The target was pantetheine-phosphate adenylyltransferase from Bacillaceae.

Target sequence: MKAIYPGSFDPITNGHIDIINRASEFFNEILVAGLVNSKKQYLFSTEERRQLIEQSFKDNKKVKVDTFEGLLVDYMKEHNYRAIIKGLRTVTD

Starting nanobody, numbered sequentially along the chain: QVQLQESGGGLVQPGGSLRLSCAASGTTNGGYNMGWYRQAPGKERELVASILSPDNFVYAESVEGRFTISRDNVKNTLYLQMNSLKPEDTAMYYCRDARTKSWGQGTQVTVSS

Predicted starting complex, target first:
């Protein structure tokens, strides 16, 4: 079973990396999926965010990186992701 | 080595609810990186849900919105609240500690009219 971890990752943090590493104990593949929303201002460009994620997981072959725009459910159906990593809420402090 | 004991399974009608429990002994690390799997006859064991941290979870798409994984750190017990149960949820449900790669013996859930 493959899992998807959707998020802005602007940029990826040590907290994100910890969650992804924990999830790798349950899955053979984890897609770290950078969301692209043209109406949102990001600190880093889409390509910069992608490269930071790739650098963080260069030694972990379970982790794949992609970016997408549109509905998560459509992306998952098209790419056969059937499990979702999700958080309860984000602390903004 | 951690020991895992599931309970709370049973026979329930479609649309019903059950809460599964998994009591863990021998672990001291807060009990995260744990999950629930299920196996129906003739099928492979599949992940249902897992808890990665106090506020980060994984759900299979087939149960998202209907099932909730949670943990009581004082009781060292993992829960799976299962709502809106369907016949396709019928399976043996297993608790797993992914860190130690331990399994419980399972608890049967049967959803039938």
């Amino acid at each position: 079973m493959k899992a998807i971890y959707p998020g802005s990752f602007d940029p990826i943090t040590n907290g994100h990396i910890d969650i992804i590493n924990r999830a790798s104990e349950f899955f053979n593949e984890i897609l770290v999926a950078g969301l692209v929303n043209s109406k949102k201002q990001y600190l880093f460009s889409t390509e910069e965010r992608r490269q930071l994620i790739e650098q963080s997981f260069k030694d972990n072959k379970k982790v794949k990186v992609d970016t997408f725009e549109g509905l998560l459910v459509d992306y998952m159906k098209e790419h056969n992701y059937r499990a979702i990593i999700k958080g309860l809420r984000t602390v903004t402090d | 080595q951690v020991q895992l004991q599931e309970s709370g399974g049973g026979l329930v009608q479609p649309g019903g609810s059950l809460r599964l429990s998994c009591a863990a002994s021998g672990t001291t690390n807060g009990g995260y990186n744990m999950g629930w799997y299920r196996q129906a006859p003739g099928k492979e064991r599949e992940l249902v849900a897992s808890i990665l941290s106090p506020d980060n979870f994984v759900y299979a798409e087939s149960v998202e919105g209907r099932f909730t994984i949670s943990r009581d750190n004082v009781k060292n017990t993992l829960y799976l609240q299962m709502n809106s149960l369907k016949p396709e949820d019928t399976a043996m449900y297993y608790c797993r500690d992914a860190r130690t790669k331990s399994w419980g013996q399972g608890t049967q859930v049967t959803v039938s009219s």

All structures and outcomes described here were computed, and none was measured experimentally.

## Mutant 1

Y32F/S53P/Y59F was made in the starting design, which served as the first reference. Tyr32 in CDR1 grazed target Arg22, and Ser53 in CDR2 grazed Ile19 and Arg22. Tyr59, also in CDR2, formed a backbone hydrogen bond with target Ile84 and rested against Lys86.

Against the reference, the mutant was predicted to be a far poorer binder, and it was discarded. It could not be placed reliably on the target, so no contacts were available to explain the loss.

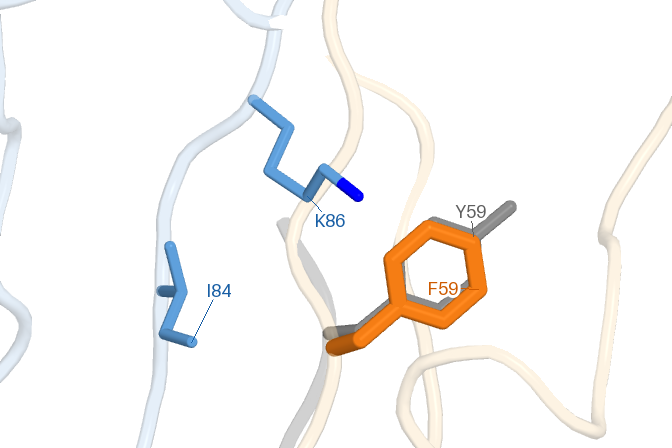
Y59F beside target Ile84 and Lys86, with the old side chain in gray, the new one in orange and target residues in blue. Throughout, dashed lines are the polar contacts of just the one model drawn; the text follows the consensus of the predictions, so the two can differ.

## Mutant 2

S53T added a methyl group to the CDR2 serine that lay at the fringe of target helix residues Ile19 and Arg22.

Relative to the reference, the predicted interaction was stronger, and this mutant became the reference. Thr53 packed against target Arg22 and binder Asn33 gained a hydrogen bond to the same arginine, although binder Leu52 lost contact with target Ile19. The branched side chain may have helped hold the arginine in place.

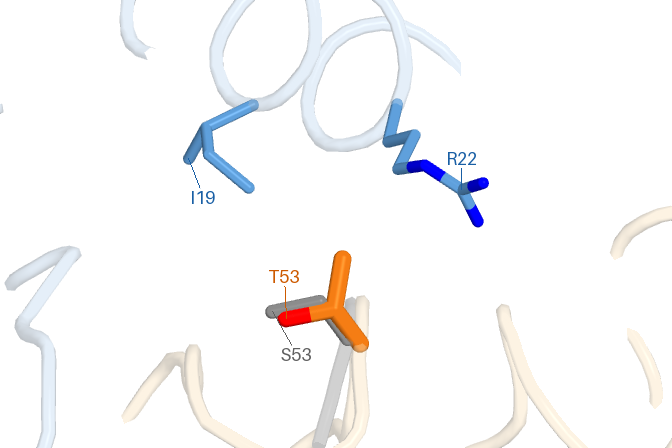
S53T beside target Ile19 and Arg22.

## Mutant 3

N56A removed the amide from a CDR2 residue that leaned on target Ile19.

The mutant was predicted to bind about as well as the reference and was not kept. Ala56 still reached Ile19, suggesting that the amide contributed little.

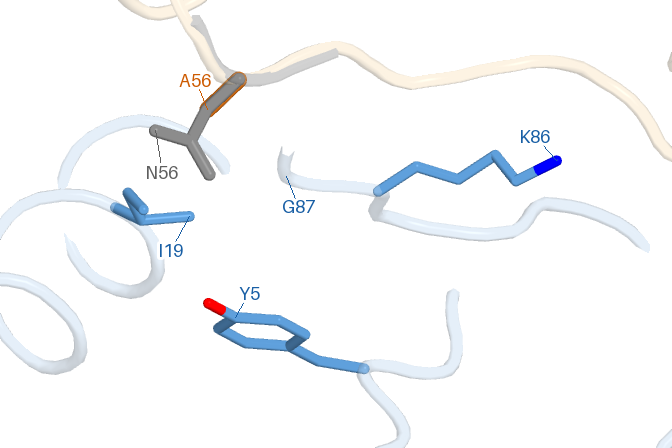
N56A with target Tyr5, Ile19, Lys86 and Gly87.

## Mutant 4

L52Y/P54I/F57E lay entirely in CDR2. Leu52 sat against target Arg22, Ala23 and Phe26, with a backbone hydrogen bond to Arg22. Pro54 skimmed target Leu88, while Phe57 packed against it and paired with the Lys86 backbone.

Introduced into the reference, these substitutions produced a large loss in predicted binding and were dropped. No dependable complex emerged. Crowding at the target helix or a charge beside hydrophobic Leu88 could have contributed.

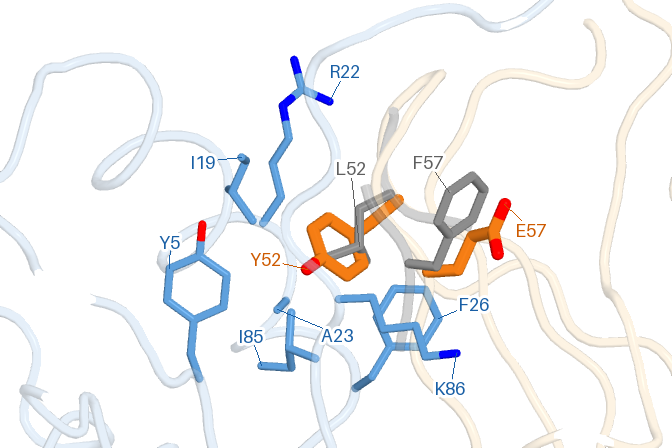
L52Y and F57E among target residues including Arg22, Ala23, Phe26 and Lys86.

## Mutant 5

N33S shortened the CDR1 asparagine that hydrogen-bonded to target Arg22 and lay against Arg22 and Phe26.

The substitution was predicted to leave the nanobody a poorer binder than the reference, so Asn33 stayed. Ser33 still touched Phe26 but bonded to target Glu25 instead, and binder Leu47 picked up target Met1. These contacts apparently did not compensate for releasing Arg22.

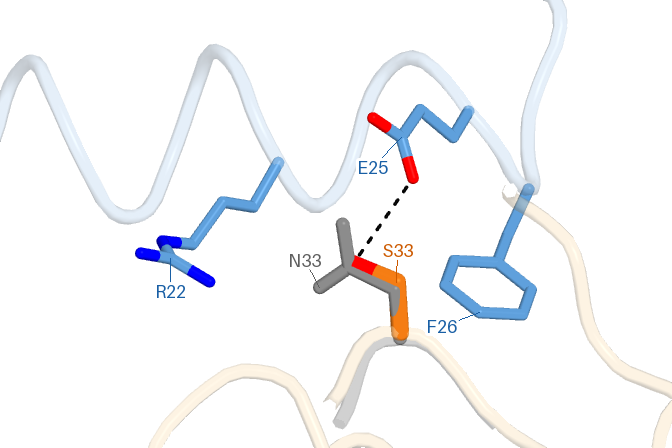
N33S with target Arg22, Glu25 and Phe26.

## Mutant 6

L52I/F57L/A98F exchanged nonpolar side chains. In CDR2, Leu52 contacted target Arg22, Ala23 and Phe26, and Phe57 contacted Leu88 and the Lys86 backbone. Ala98 in CDR3 met target Phe26.

The computed interaction was much weaker than that of the reference, which was retained. The binding geometry was uncertain, leaving the cause unresolved, but preserving hydrophobic character was evidently not sufficient.

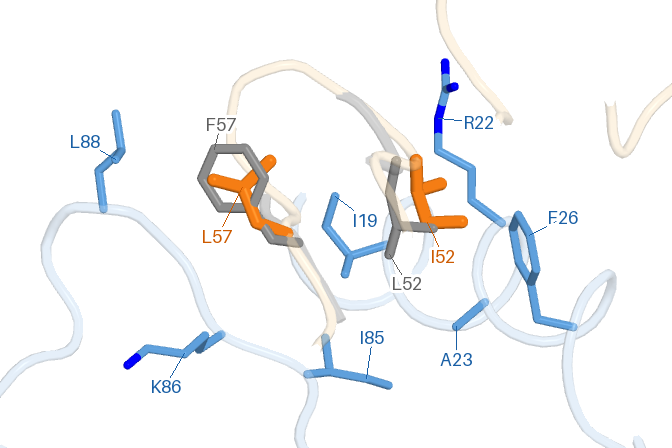
L52I and F57L laid onto the earlier design's pose, near target Arg22, Phe26, Lys86 and Leu88.

## Mutant 7

G35R/S50F/D55N enlarged two residues facing target Phe26: Gly35 in CDR1, which just reached it, and Ser50 in CDR2, which packed against it. Asp55 in CDR2 held target Leu88 through packing and a backbone hydrogen bond.

Versus the reference, the mutant was predicted to bind far worse and was set aside. Arg35 and Phe50 both met Phe26, Phe50 also reached Phe27, and Asn55 kept only the backbone bond. Despite new framework contacts, binder Asn33 lost target Arg22 and binder Leu47 lost Phe27, so the added bulk may have displaced its neighbors.

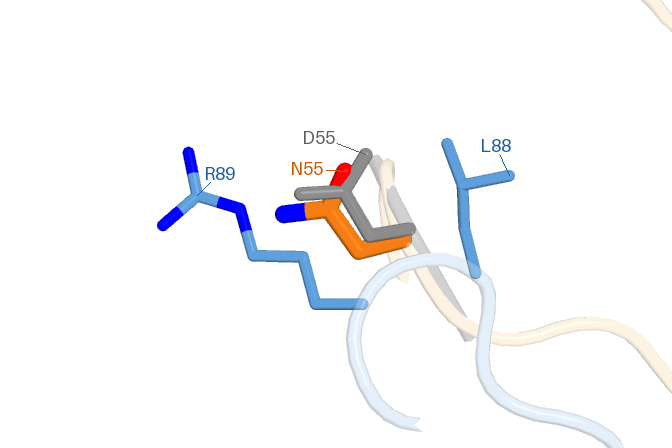
D55N beside target Leu88 and Arg89.

## Mutant 8

Y32F/T53S/R99D altered one residue in each CDR. Tyr32 brushed target Arg22, Thr53 packed against it, and Arg99 had no persistent target contact.

The combination produced a large predicted loss in binding, and the reference stood. Phe32 remained marginal, Asp99 found no stable partner, and Ser53 merely grazed target Ile19. Binder Asn33 lost its hydrogen bond to Arg22. Undoing S53T probably contributed, though the other substitutions may have added to the cost.

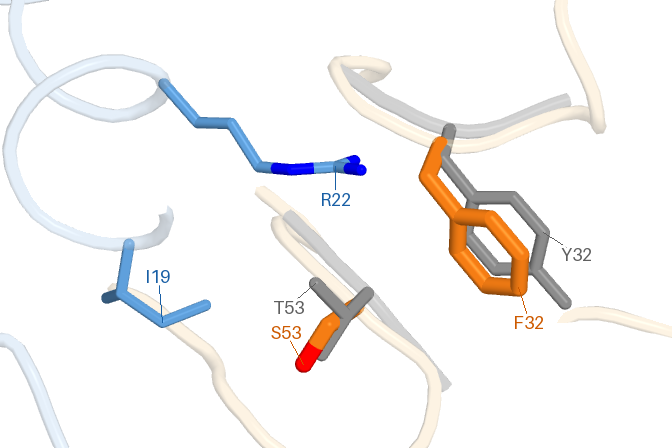
T53S and Y32F with target Ile19 and Arg22.

## Mutant 9

T53V/D55S/F57Y redistributed hydroxyl groups across CDR2. Thr53 rested on target Arg22. Asp55 and Phe57 both touched target Leu88 and formed backbone hydrogen bonds with Leu88 and Lys86, respectively.

Against the reference, this was predicted to be a much poorer binder, and it was not carried forward. Without a trustworthy bound structure, the loss could not be traced to any one substitution.

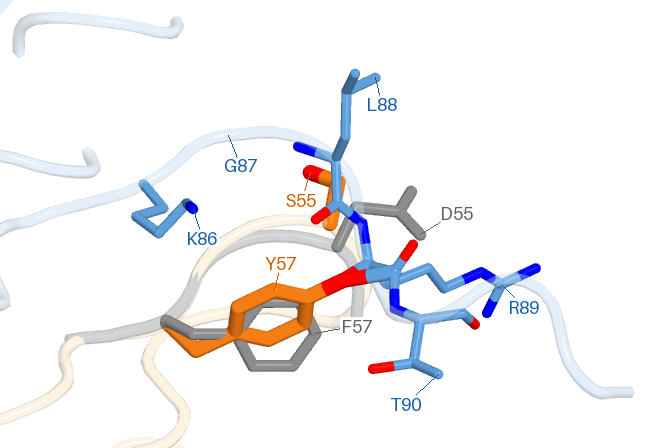
F57Y and D55S alongside target Lys86 through Thr90.

## Mutant 10

D55N/F57E/Y59S changed the CDR2 residues whose backbones paired with target Leu88, Lys86 and Ile84, respectively. Asp55 and Phe57 also packed against Leu88, and Tyr59 against Lys86.

Relative to the reference, the modelled interaction was far weaker, and the mutant was dropped. The backbone pairing survived, Glu57 lay against Lys86, and binder Leu47 gained target Met1. However, positions 55 and 57 no longer covered Leu88, and Ser59 fell short of Lys86. The pairing therefore seemed to need side-chain support.

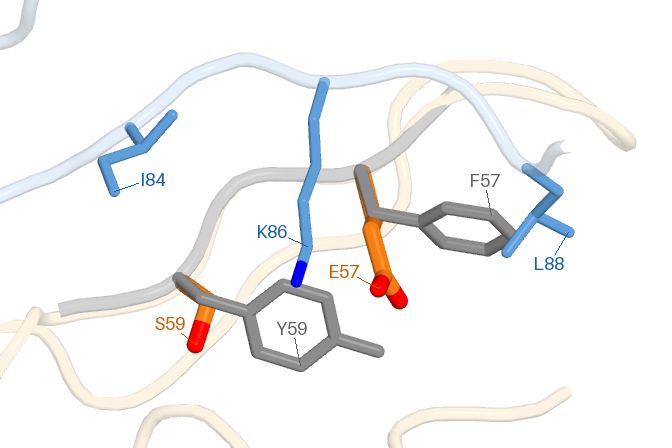
F57E and Y59S with target Ile84, Lys86 and Leu88.

## Mutant 11

Y32D/S50A/Y59H replaced CDR1 Tyr32, in glancing contact with target Arg22, and two CDR2 residues. Ser50 touched target Phe26, and Tyr59 touched Lys86 and the Ile84 backbone.

The mutant was predicted to bind far worse than the reference and was discarded. Asp32 formed a salt bridge with Arg22, Ala50 stayed on Phe26, and His59 kept the backbone bond but left Lys86. That lost packing, or the cost of desolvating the aspartate, may have outweighed the new ion pair.

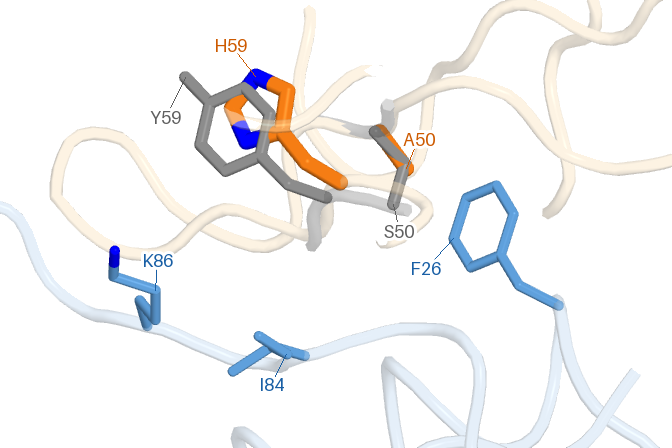
Y59H and S50A with target Phe26, Ile84 and Lys86.

## Mutant 12

N33Q/V58Q/Y59T lengthened CDR1 Asn33, which engaged target Arg22 and Phe26. In CDR2, Val58 nestled against target Phe27 and Ile85, and Tyr59 contacted Ile84 and Lys86.

Introduced into the reference, the set caused a steep fall in predicted binding and was not adopted. No reliable binding mode was found. A polar amide against hydrophobic Phe27 and Ile85 was a plausible liability, but it was not tested alone.

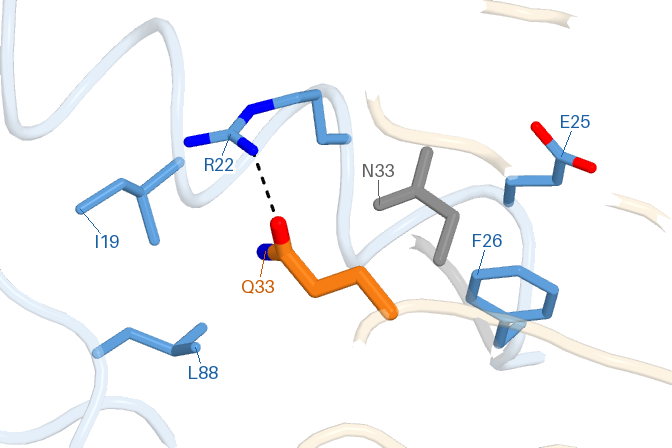
N33Q with target Ile19, Arg22, Glu25, Phe26 and Leu88.

## Mutant 13

N56D/F57W/Y59D placed two carboxylates and a larger ring in CDR2. Asn56 had touched target Ile19. Phe57 and Tyr59 had packed against target Leu88 and Lys86, respectively, while pairing with the Lys86 and Ile84 backbones.

The substitutions were predicted to make the nanobody a better binder, and this mutant became the reference. With the backbone bonds intact, Trp57 spread across Lys86, Gly87 and Leu88, and Asp59 formed a salt bridge with Lys86. Asp56 stayed on Ile19, and binder Glu64 added packing against Lys86. Broader coverage of the strand and charge complementarity probably both helped, although their shares were not separated.

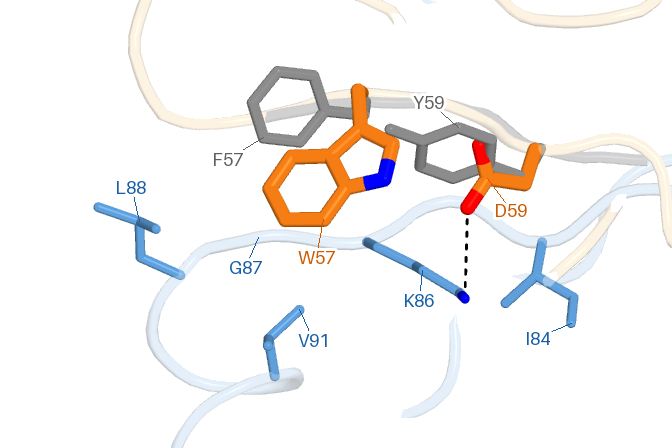
F57W and Y59D with target Ile84, Lys86, Gly87, Leu88 and Val91.

## Mutant 14

N33Y/S50V/D55L made three polar positions more hydrophobic. Asn33 in CDR1 hydrogen-bonded to target Arg22. In CDR2, Ser50 abutted target Phe26, and Asp55 packed and paired with Leu88.

Relative to the reference, the predicted interaction was much weaker, and the mutant was abandoned. Its position on the target was undetermined. Losing the Arg22 bond, as happened with N33S, was one possible cause.

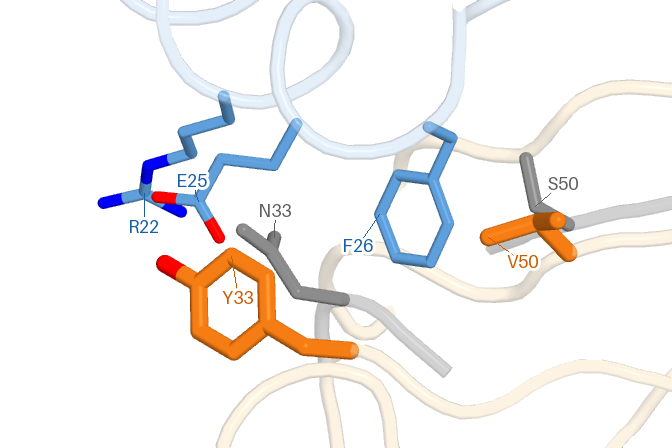
N33Y and S50V with target Arg22, Glu25 and Phe26.

## Mutant 15

S50L enlarged the small CDR2 residue next to target Phe26.

Versus the reference, the mutant was computed to bind far worse, and Ser50 was retained. Leu50 reached both Phe26 and Phe27, and binder Asp59 gained packing against target Lys86. However, binder Asn33 shifted its packing from Arg22 to Phe26, and framework Glu64 lost its salt bridge and packing with Lys86. The leucine may have acted as a wedge, consistent with the mutant containing S50F.

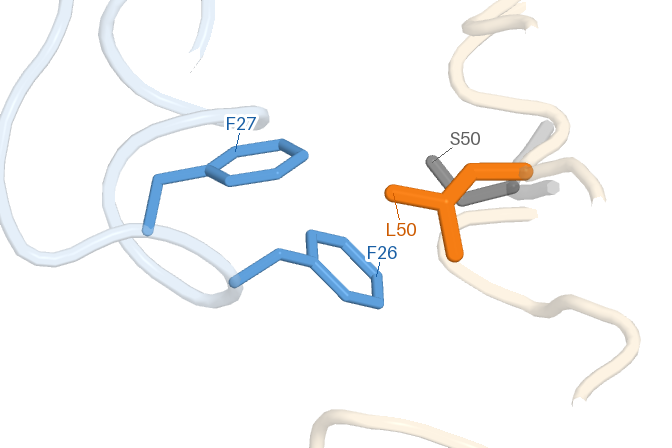
S50L beside target Phe26 and Phe27.

## Mutant 16

W57T removed the CDR2 indole that spanned target Lys86, Gly87 and Leu88.

Introduced into the reference, it produced a loss in predicted binding and was not kept. Thr57 preserved the backbone hydrogen bond with Lys86 but none of the packing, indicating that the ring itself probably contributed.

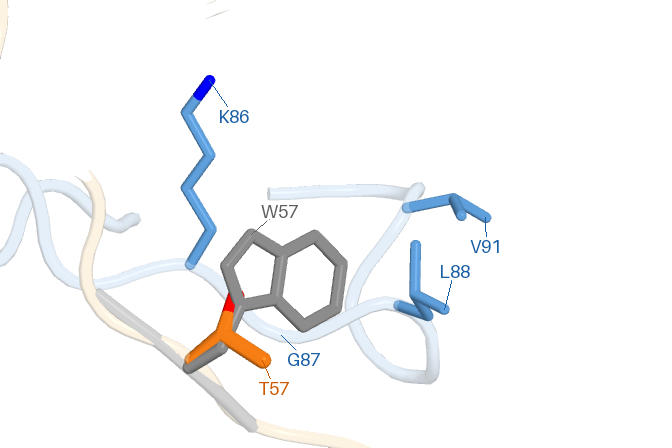
W57T with target Lys86, Gly87, Leu88 and Val91.

## Mutant 17

D56R reversed the charge of the CDR2 residue resting on target Ile19.

Against the reference, the mutant was predicted to be a far poorer binder, and Asp56 remained. Arg56 touched Ile19 and Gly87, and binder Asp59 gained packing against target Lys86, but binder Glu64 lost its salt bridge and packing there. Since asparagine, alanine and aspartate were all accommodated, a long cationic side chain probably fitted poorly near the target's basic Lys86 and Arg89.

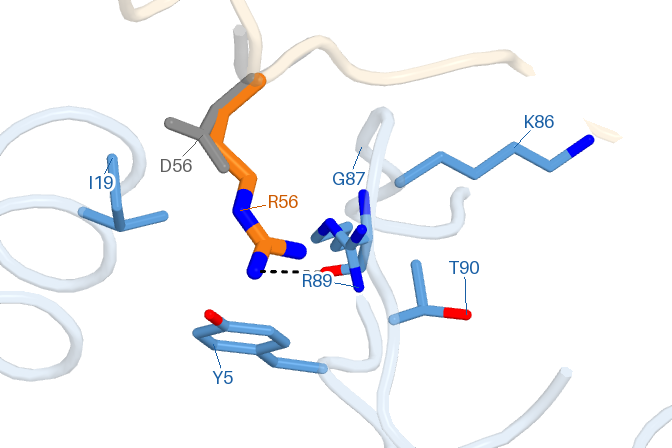
D56R among target residues including Ile19, Lys86, Gly87 and Arg89.

## Final design and target preferences

The best design carried S53T/N56D/F57W/Y59D. It was predicted to bind far better than the starting nanobody, with a confidently modelled interface.

Final sequence: QVQLQESGGGLVQPGGSLRLSCAASGTTNGGYNMGWYRQAPGKERELVASILTPDDWVDAESVEGRFTISRDNVKNTLYLQMNSLKPEDTAMYYCRDARTKSWGQGTQVTVSS

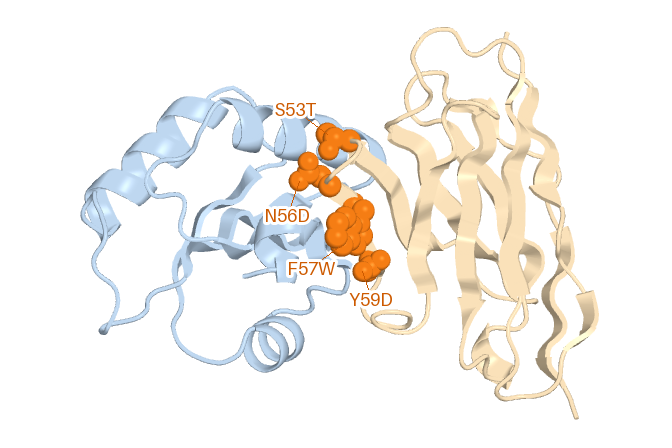
The whole final complex, with the target in pale blue, the binder in pale orange and side chains that differ from the start as orange spheres.

The predictions favored a binder whose backbone at positions 55, 57, 59 and 61 paired with target Leu88, Lys86, Ile84 and Arg82. Along this segment they preferred a broad aromatic side chain at 57 and acidic partners for the target's basic residues: Asp59 and Glu64 for Lys86, and Glu61 for Arg82.

At the target helix, they favored binder Asn33 and Thr53 around Arg22, and a small residue such as serine at 50 beside Phe26. Binder Leu47, Leu52, Val58 and Ala98 supplied nonpolar packing around target Phe26 and Phe27, although none was varied alone.

The predictions argued against bulk at binder position 50, arginine at 56, shortening Asn33 to serine and removing the ring at 57. Added contacts were generally unhelpful when they came at the expense of the existing hold on target Arg22 or Lys86.